Interviewer: A lone tryptophan sits among glutamates on a helix of our target, a DUF1844 domain-containing protein from Mesoaciditogaceae.

The target sequence is: MMEEENKTDNSEEERSKIYLSPKELISLTFEIIEEKVWISMGLVSDTDGNLHRSKEDAKFLIDILLKMSEVMDQKFEKQEVLEIKNQLSNLQLNFVNQFKEQ

The starting minibinder is: QSQEQRRRQAEQYEEFAKRLARRIVSIARKILEQIEELIKEAPGDPEAQRILRILRIIVIAIAAILLLRLYIKRRRAFAALSQ

This is the structural model for those sequences.
């Protein structure tokens, strides 16, 4: 039995890069929730073709994203946090515009 | 007064949708690379290689389905917002 196969197959650098970090997972989760905000505002249909407009759902999801951003601020790079805050600002402005009363 | 708002919303959603598409592709690529490494590590185990090749197809299929669903949402969003 040759230990050389273990050394040859040992791409330790490559295995480290394949790991999905918590930061990447959190970023994906944020974006998935962001999609539901767009759907809940009635601006984007779901894949079934239906609009699922709900002020309550949109507000709840935006509140979740806001709390996530506060925690992310502690671990993410400043540039990443600025991008997230910009995305949230756009969502909040769209929320107000979609559900304002005259 | 709301037509400029709808145009800005369409641009914001398109930017978001491209980010999400890129993230889906990036994650799928990382998983496929890990599967390929496992196939290389087991050259003398044909049953393991068969299972890993099937898993590779499944990952590609899931990523393709997610991207297709996102594409459909982008097409419907543009149609609705351009009215």
């Amino acid at each position: 039995m040759m230990e050389e196969e273990n050394k040859t197959d040992n791409s330790e650098e490559e295995r480290s890069k394949i790991y999905l970090s918590p930061k990447e997972l959190i970023s994906l989760t944020f974006e998935i929730i962001e999609e539901k905000v767009w759907i809940s505002m009635g601006l984007v249909s779901d894949t079934d073709g239906n609009l699922h407009r709900s002020k309550e759902d949109a507000k709840f999801l935006i509140d979740i994203l806001l709390k996530m951003s506060e925690v992310m601020d502690q671990k993410f790079e400043k540039q990443e946090v600025l991008e997230i805050k910009n995305q949230l600002s756009n969502l909040q402005l769209n929320f107000v515009n979609q559900f304002k009363e005259q | 007064q709301s037509q400029e708002q709808r145009r800005r919303q369409a641009e914001q959603y398109e930017e978001f949708a491209k980010r999400l598409a890129r993230r889906i592709v990036s994650i799928a690529r990382k998983i496929l690379e890990q599967i390929e490494e496992l196939i290389k590590e087991a050259p003398g185990d044909p049953e393991a290689q068969r299972i890993l090749r099937i898993l590779r197809i499944i990952v590609i299929a899931i990523a393709a389905i997610l991207l297709l669903r996102l594409y459909i949402k982008r097409r419907r969003a543009f149609a609705a917002l351009s009215q």

How do they meet?

Designer: The binder's first helix crosses that tryptophan, target Trp38, and its acidic neighbors, while the second approaches an adjoining loop. Every structure and outcome here comes from prediction, with nothing measured in an assay. Each variant is compared with the reference, the best design so far, and edits always name binder residues.

Interviewer: Take Phe16Ile/Lys40Asn/Arg76Asn. Phe16 lies against target Glu31, Glu34, Glu35 and Trp38, Arg76 grazes the target loop, and Lys40 has no regular partner. Does the association become less stable?

Designer: Yes, it is predicted to. Asn76 hydrogen-bonds to target Ser45, but Ile16 no longer reaches Glu31. A branched side chain may cover this patch less well than a ring.

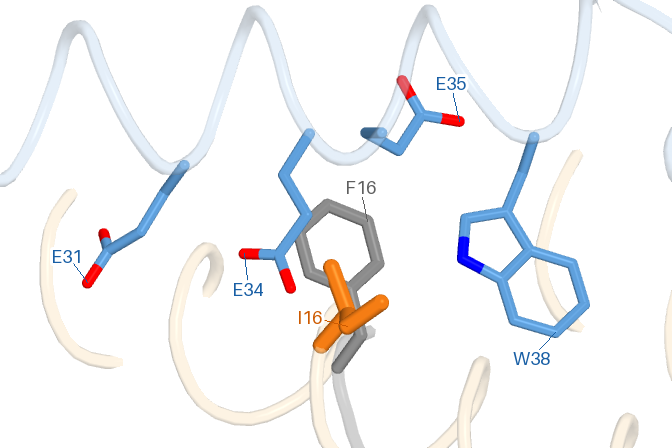
Phe16Ile beside target Glu31, Glu34, Glu35 and Trp38, with the old side chain gray, the new one orange and target residues blue. Each close-up shows one of several predicted models, with close polar atoms joined by dashes; the discussion ignores those that don't recur across predictions.

Interviewer: My budget covers only improvements. Does Phe16His/Ile54Arg qualify? It changes the same ring, plus Ile54, which is off the interface.

Designer: It qualifies; predicted binding rises, and this becomes the reference. His16 keeps the phenylalanine's contacts and hydrogen-bonds to target Glu31 and Glu35, while Arg54 finds no partner. A polar ring plausibly suits these carboxylates better, though the edits aren't separated.

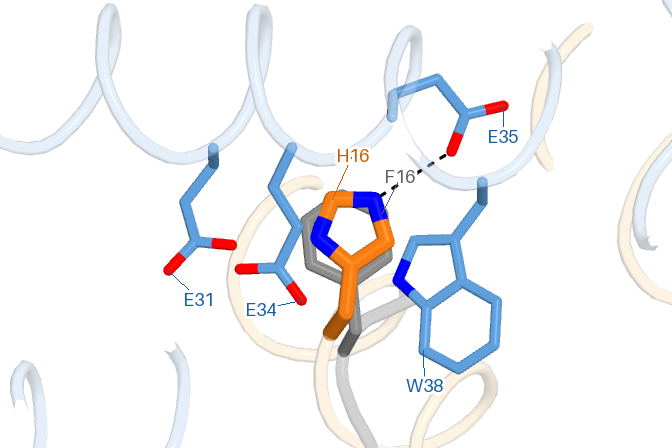
Phe16His with target Glu31, Glu34, Glu35 and Trp38.

Interviewer: Should I worry about Gln5Phe/Gln9Glu/Lys73Arg? Gln5 touches target Asn97, Gln9 meets Leu43 and hydrogen-bonds to Asn94, and Lys73 forms salt bridges with Glu35 and Asp46.

Designer: Yes, binding is predicted to worsen. Phe5 keeps its contact, but Glu9 loses target Asn94 and Arg73 loses Asp46. Giving up an amide donor for a negative charge, near an acidic target, may contribute.

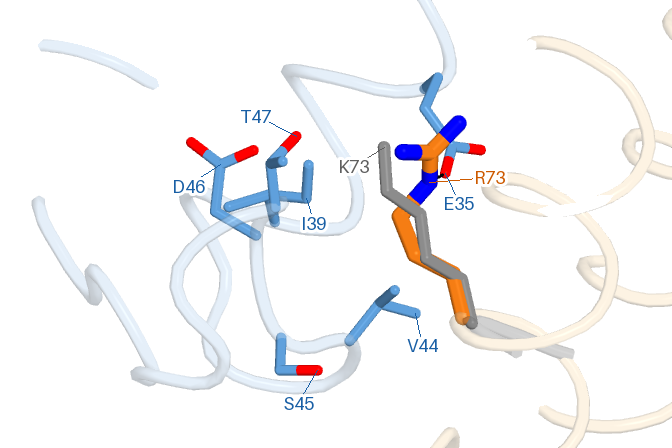
Lys73Arg with target Glu35, Val44 and Asp46.

Interviewer: Suppose Gln9His/Tyr13Gly were present. Besides changing Gln9, it replaces a tyrosine that hydrogen-bonds to target Glu35 and rests against Trp38 and Val44. Would the binder be poorer?

Designer: Yes, far poorer in the prediction, which cannot place it reliably. There are no new contacts to trust, but glycine removes a large ring and tends to destabilize helices.

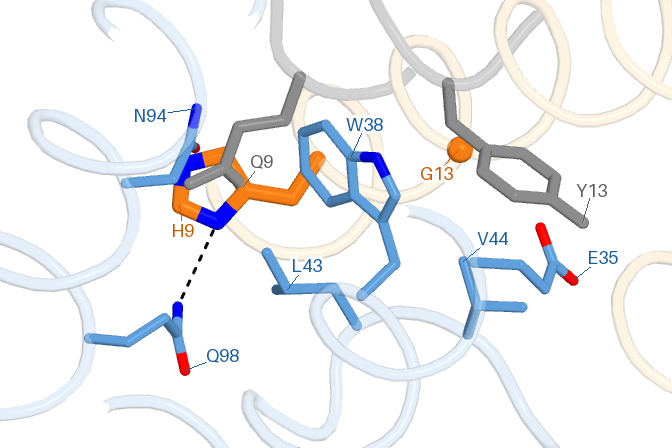
Gln9His/Tyr13Gly with target Glu35, Trp38, Leu43, Val44 and Asn94.

Interviewer: Arg19 pairs with target Glu31 and Glu34 and hydrogen-bonds to Gln87. After the second helix, Ala77 brushes target Leu43 and Val44, and Phe78 meets Trp38 and Leu43. Does Arg19Lys/Ala77Ser/Phe78Leu destabilize the complex?

Designer: No, predicted stability is about the same, so the reference stays. Lys19 keeps target Gln87 and pairs with Glu83 instead. Leu78 loses contact while Ser77 settles against target Val44, so gains may offset losses.

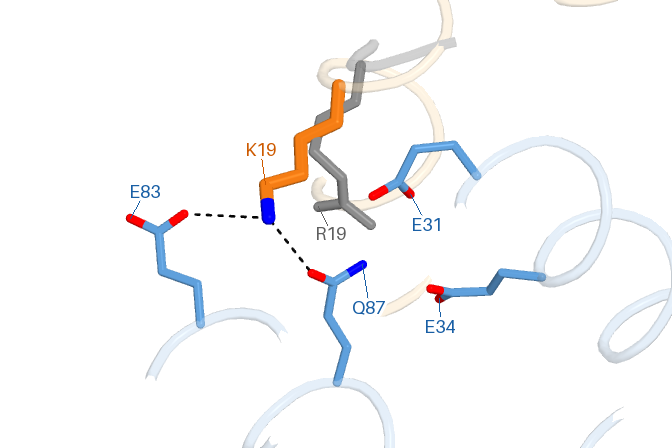
Arg19Lys with target Glu31, Glu34, Glu83 and Gln87.

Interviewer: Does Ile51Arg/Arg69Thr/Lys73Arg earn a place in my budget? Ile51 is off the interface, Arg69 hydrogen-bonds to target Thr47, and Lys73 bridges Glu35 and Asp46.

Designer: It doesn't; predicted binding is flat. Thr69 touches target Thr47 without the hydrogen bond. Arg73 keeps the salt bridges this time and bonds to the backbone of target Ser45, perhaps compensating.

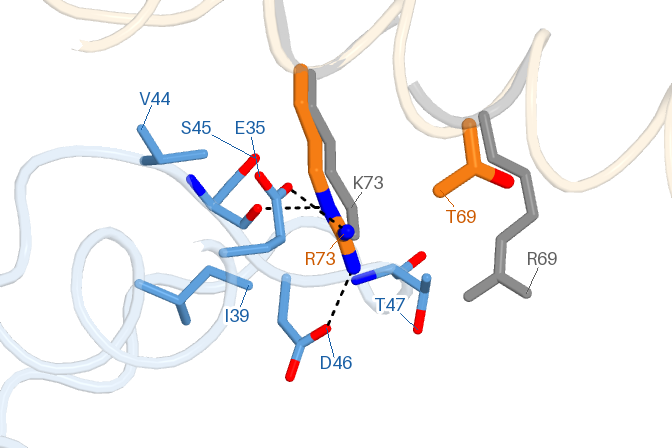
Lys73Arg/Arg69Thr with target Glu35, Ser45, Asp46 and Thr47.

Interviewer: Could Arg23Leu/Ala42Asn/Ile51Arg wreck binding? Arg23 lies against target Ser27 and Leu28, and the others have no lasting partners.

Designer: No, it is predicted to enhance binding, and becomes the reference. Leu23 contacts target Ser27, Leu28 and Glu31. Arg23 has no salt bridge in the outgoing reference, so a nonpolar side chain may fit better beside that leucine. Binder Gln34 also gains a hydrogen bond to the backbone of target Tyr19, and binder Glu41 pairs with target Lys17. Asn42 and Arg51 make no contact, but could act indirectly.

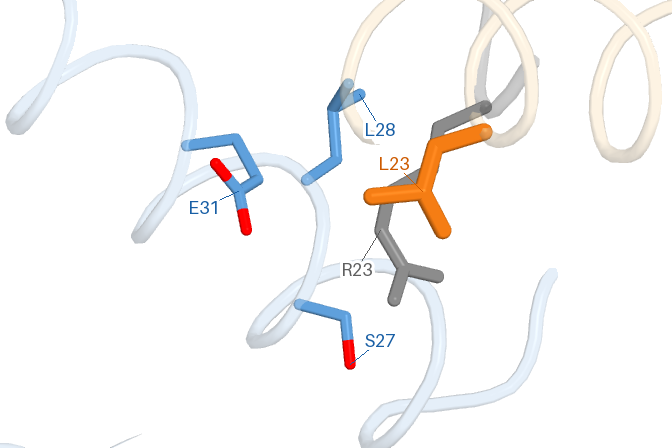
Arg23Leu with target Ser27, Leu28 and Glu31.

Interviewer: Neither Gln1 nor Leu38 consistently touches the target. Would Gln1Tyr/Leu38Asp make a poorer binder?

Designer: Yes, a poorer one, as modelled. Asp38 only skims target Lys17, and binder Gln34 switches its backbone partner from Tyr19 to Lys17. Aspartate is a poor helix former and may unsettle this end.

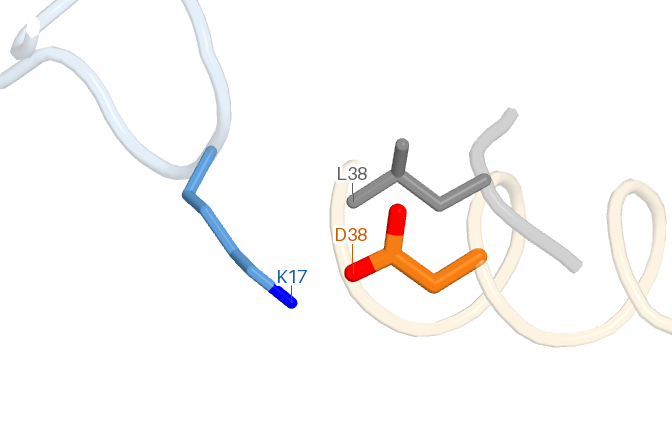
Leu38Asp with target Lys17.

Interviewer: Does Glu33Asn/Arg76Ala/Ala77Leu loosen the association? Glu33 has no partner, while Arg76 and Ala77 lightly touch the target loop.

Designer: Yes, computed stability falls. Ala76 loses contact, Leu77 gains nothing, and binder Phe78 leaves target Trp38 and Leu43. The binder's tail may be displaced, though the Phe78Leu variant tolerates a similar loss.

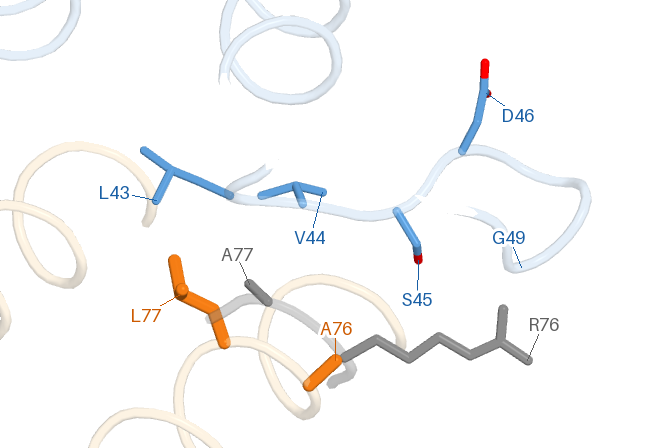
Arg76Ala/Ala77Leu with target Leu43, Val44, Ser45, Asp46 and Gly49.

Interviewer: Is Gln5Tyr/Lys73Tyr worth paying for? Gln5 meets target Asn97, and Lys73 now touches Val44 and Thr47 while pairing with Glu35.

Designer: It isn't; predicted binding drops. Tyr5 keeps its contact, and Tyr73 hydrogen-bonds to target Asp46 and the Thr47 backbone. Those bonds may not repay the lost salt bridge.

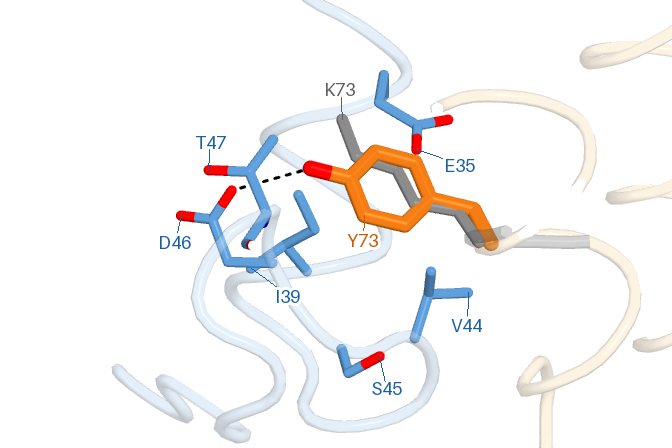
Lys73Tyr with target Glu35, Val44, Asp46 and Thr47.

Interviewer: Is Gln12Lys/Leu70Asp cause for concern? Gln12 touches target Trp38 and Asn90 and hydrogen-bonds to Asn94, while Leu70 grazes Glu35.

Designer: Yes, binding is predicted to worsen greatly. Lys12 loses the hydrogen bond, Asp70 makes no contact, and binder Gln5 and Phe78 disengage. Besides the missing amide, a negative charge near target Glu35 could hurt.

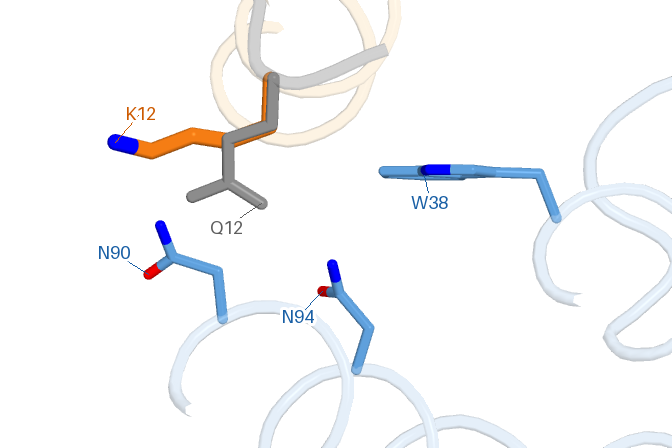
Gln12Lys with target Trp38, Asn90 and Asn94.

Interviewer: Imagine Gln1Tyr/Arg22Lys/Gln34Ala. Only Gln34 has partners, touching target Lys17 and Ile18 and bonding to the Tyr19 backbone. Is that a weaker binder?

Designer: Yes, it is expected to be. Ala34 retains only target Ile18, and binder Glu41 loses its salt bridge. Alanine cannot supply the side-chain hydrogen bond that probably steadies this edge.

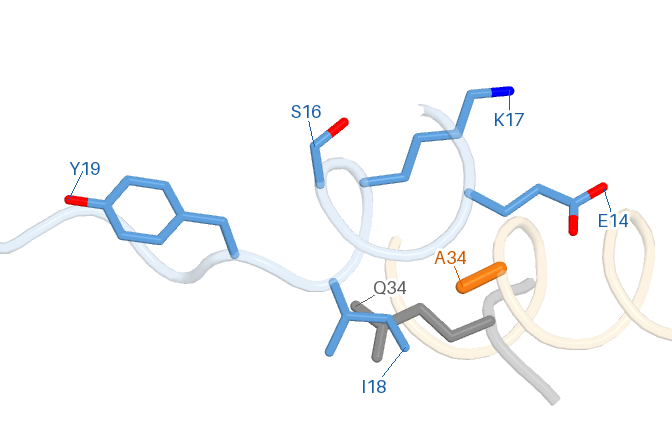
Gln34Ala with target Lys17, Ile18 and Tyr19.

Interviewer: Binder Leu20 touches target Glu31, while Glu37 and Leu70 brush target Lys17 and Glu35, respectively. Does Leu20Ile/Glu37Trp/Leu70Ile lower stability?

Designer: Yes, in the prediction it does. Ile20 keeps its contact, Trp37 and Ile70 have none, and the binder shifts, losing its bonds to target Lys17 and Tyr19. Isoleucine's branching near the backbone may disturb how the helices sit.

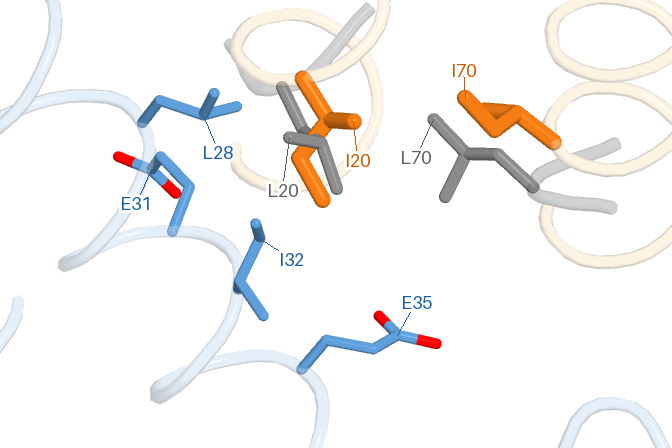
Leu20Ile/Leu70Ile with target Leu28, Glu31, Ile32 and Glu35.

Interviewer: Would Arg19Asn/Leu70Tyr make my budget? Arg19 bridges target Glu31 and Glu34 and bonds to Gln87, and Leu70 skims Glu35.

Designer: It wouldn't; predicted binding falls sharply. Asn19 keeps the hydrogen bond but has no salt bridges, Tyr70 finds no partner, and binder His16 leaves target Trp38. Since the Lys19 variant holds up, charge probably matters, though tyrosine's bulk could share the blame.

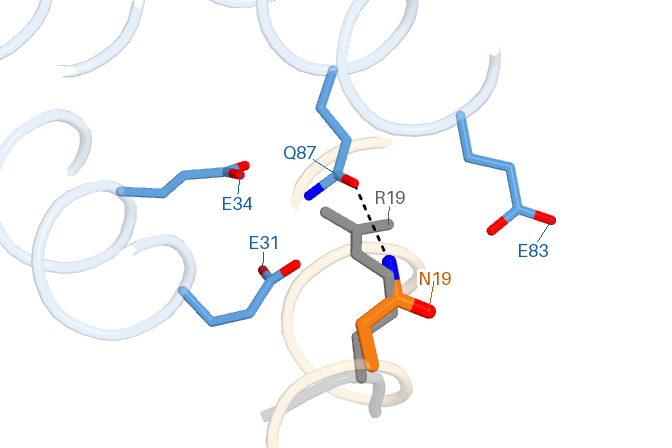
Arg19Asn with target Glu31, Glu34, Glu83 and Gln87.

Interviewer: Should Gln9Asn/Gln34Ala/Arg69Thr worry me? Gln9 now meets target Leu43 and bonds to Gln98, Gln34 holds the Tyr19 backbone, and Arg69 touches Thr47.

Designer: Yes, modelled binding weakens. Asn9 contacts target Trp38 instead, Ala34 lacks the hydrogen bond, and Thr69 hardly reaches its partner. Shorter side chains seem to cost reach at both ends of the first helix.

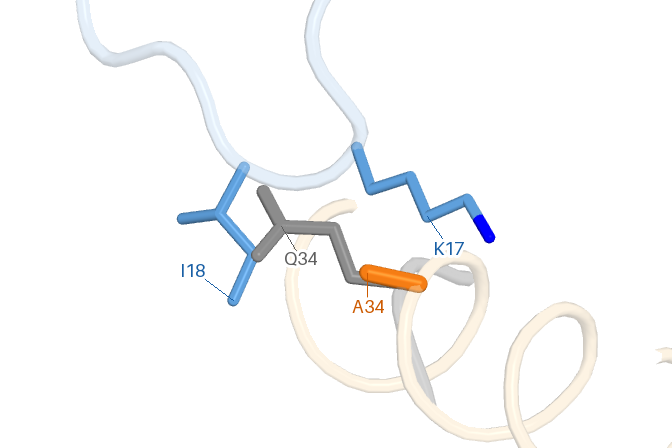
Gln34Ala with target Lys17 and Ile18, the old binder laid onto the new pose.

Interviewer: His16 hydrogen-bonds to target Glu31 and Glu35, and Glu37 grazes target Lys17. With His16Phe/Glu37Arg, would the binder be poorer?

Designer: Yes, much poorer by prediction. Phe16 touches the same residues without hydrogen bonds, and Arg37 has no partner. That supports a polar ring here, although a positive charge near target Lys17 may also hurt.

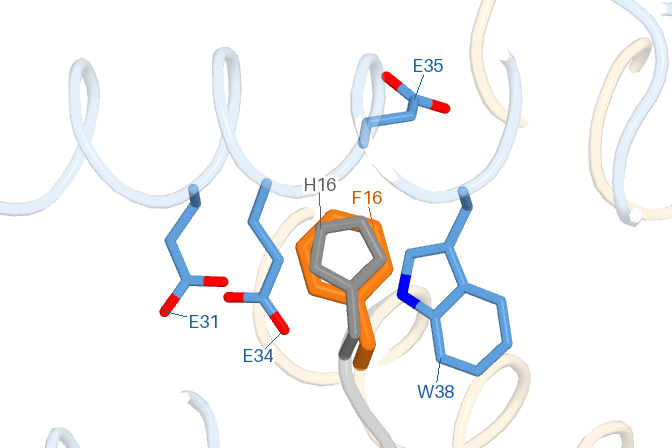
His16Phe with target Glu31, Glu34, Glu35 and Trp38.

Interviewer: Which design comes out best?

Designer: The one carrying Phe16His/Arg23Leu/Ala42Asn/Ile51Arg/Ile54Arg. Its predicted binding is far better than the start's, with a confidently modelled interface.

Its sequence is: QSQEQRRRQAEQYEEHAKRLARLIVSIARKILEQIEELIKENPGDPEAQRRLRRLRIIVIAIAAILLLRLYIKRRRAFAALSQ

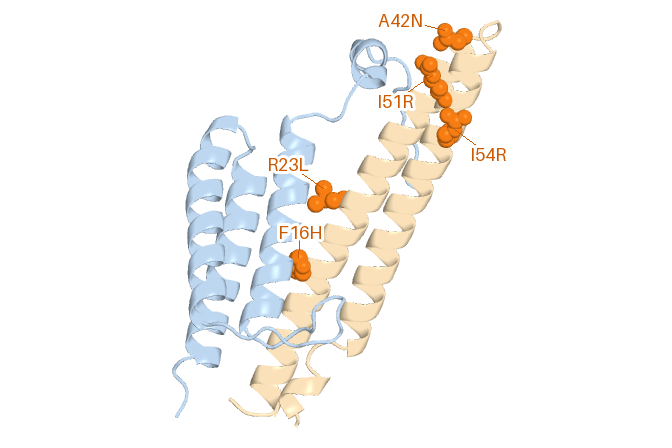
The final complex, target pale blue and binder pale orange, with side chains that differ from the start as orange spheres.

Interviewer: So what does this target want?

Designer: The predictions favor a first helix with Gln12 and Tyr13 against target Trp38, a hydrogen-bonding ring at 16 among the glutamates, and leucine at 23 beside target Leu28. They favor positive side chains at binder positions 19 and 73, facing carboxylates, and glutamines at 9 and 34, long enough to hydrogen-bond toward either end of the site.

They disfavor glycine at 13, a nonpolar residue at 16, shortening those glutamines and removing those positive charges. Every variant replacing binder Leu70 also fares worse despite its faint contact, so it may support the fold. Because the edits come in groups, each preference remains an inference.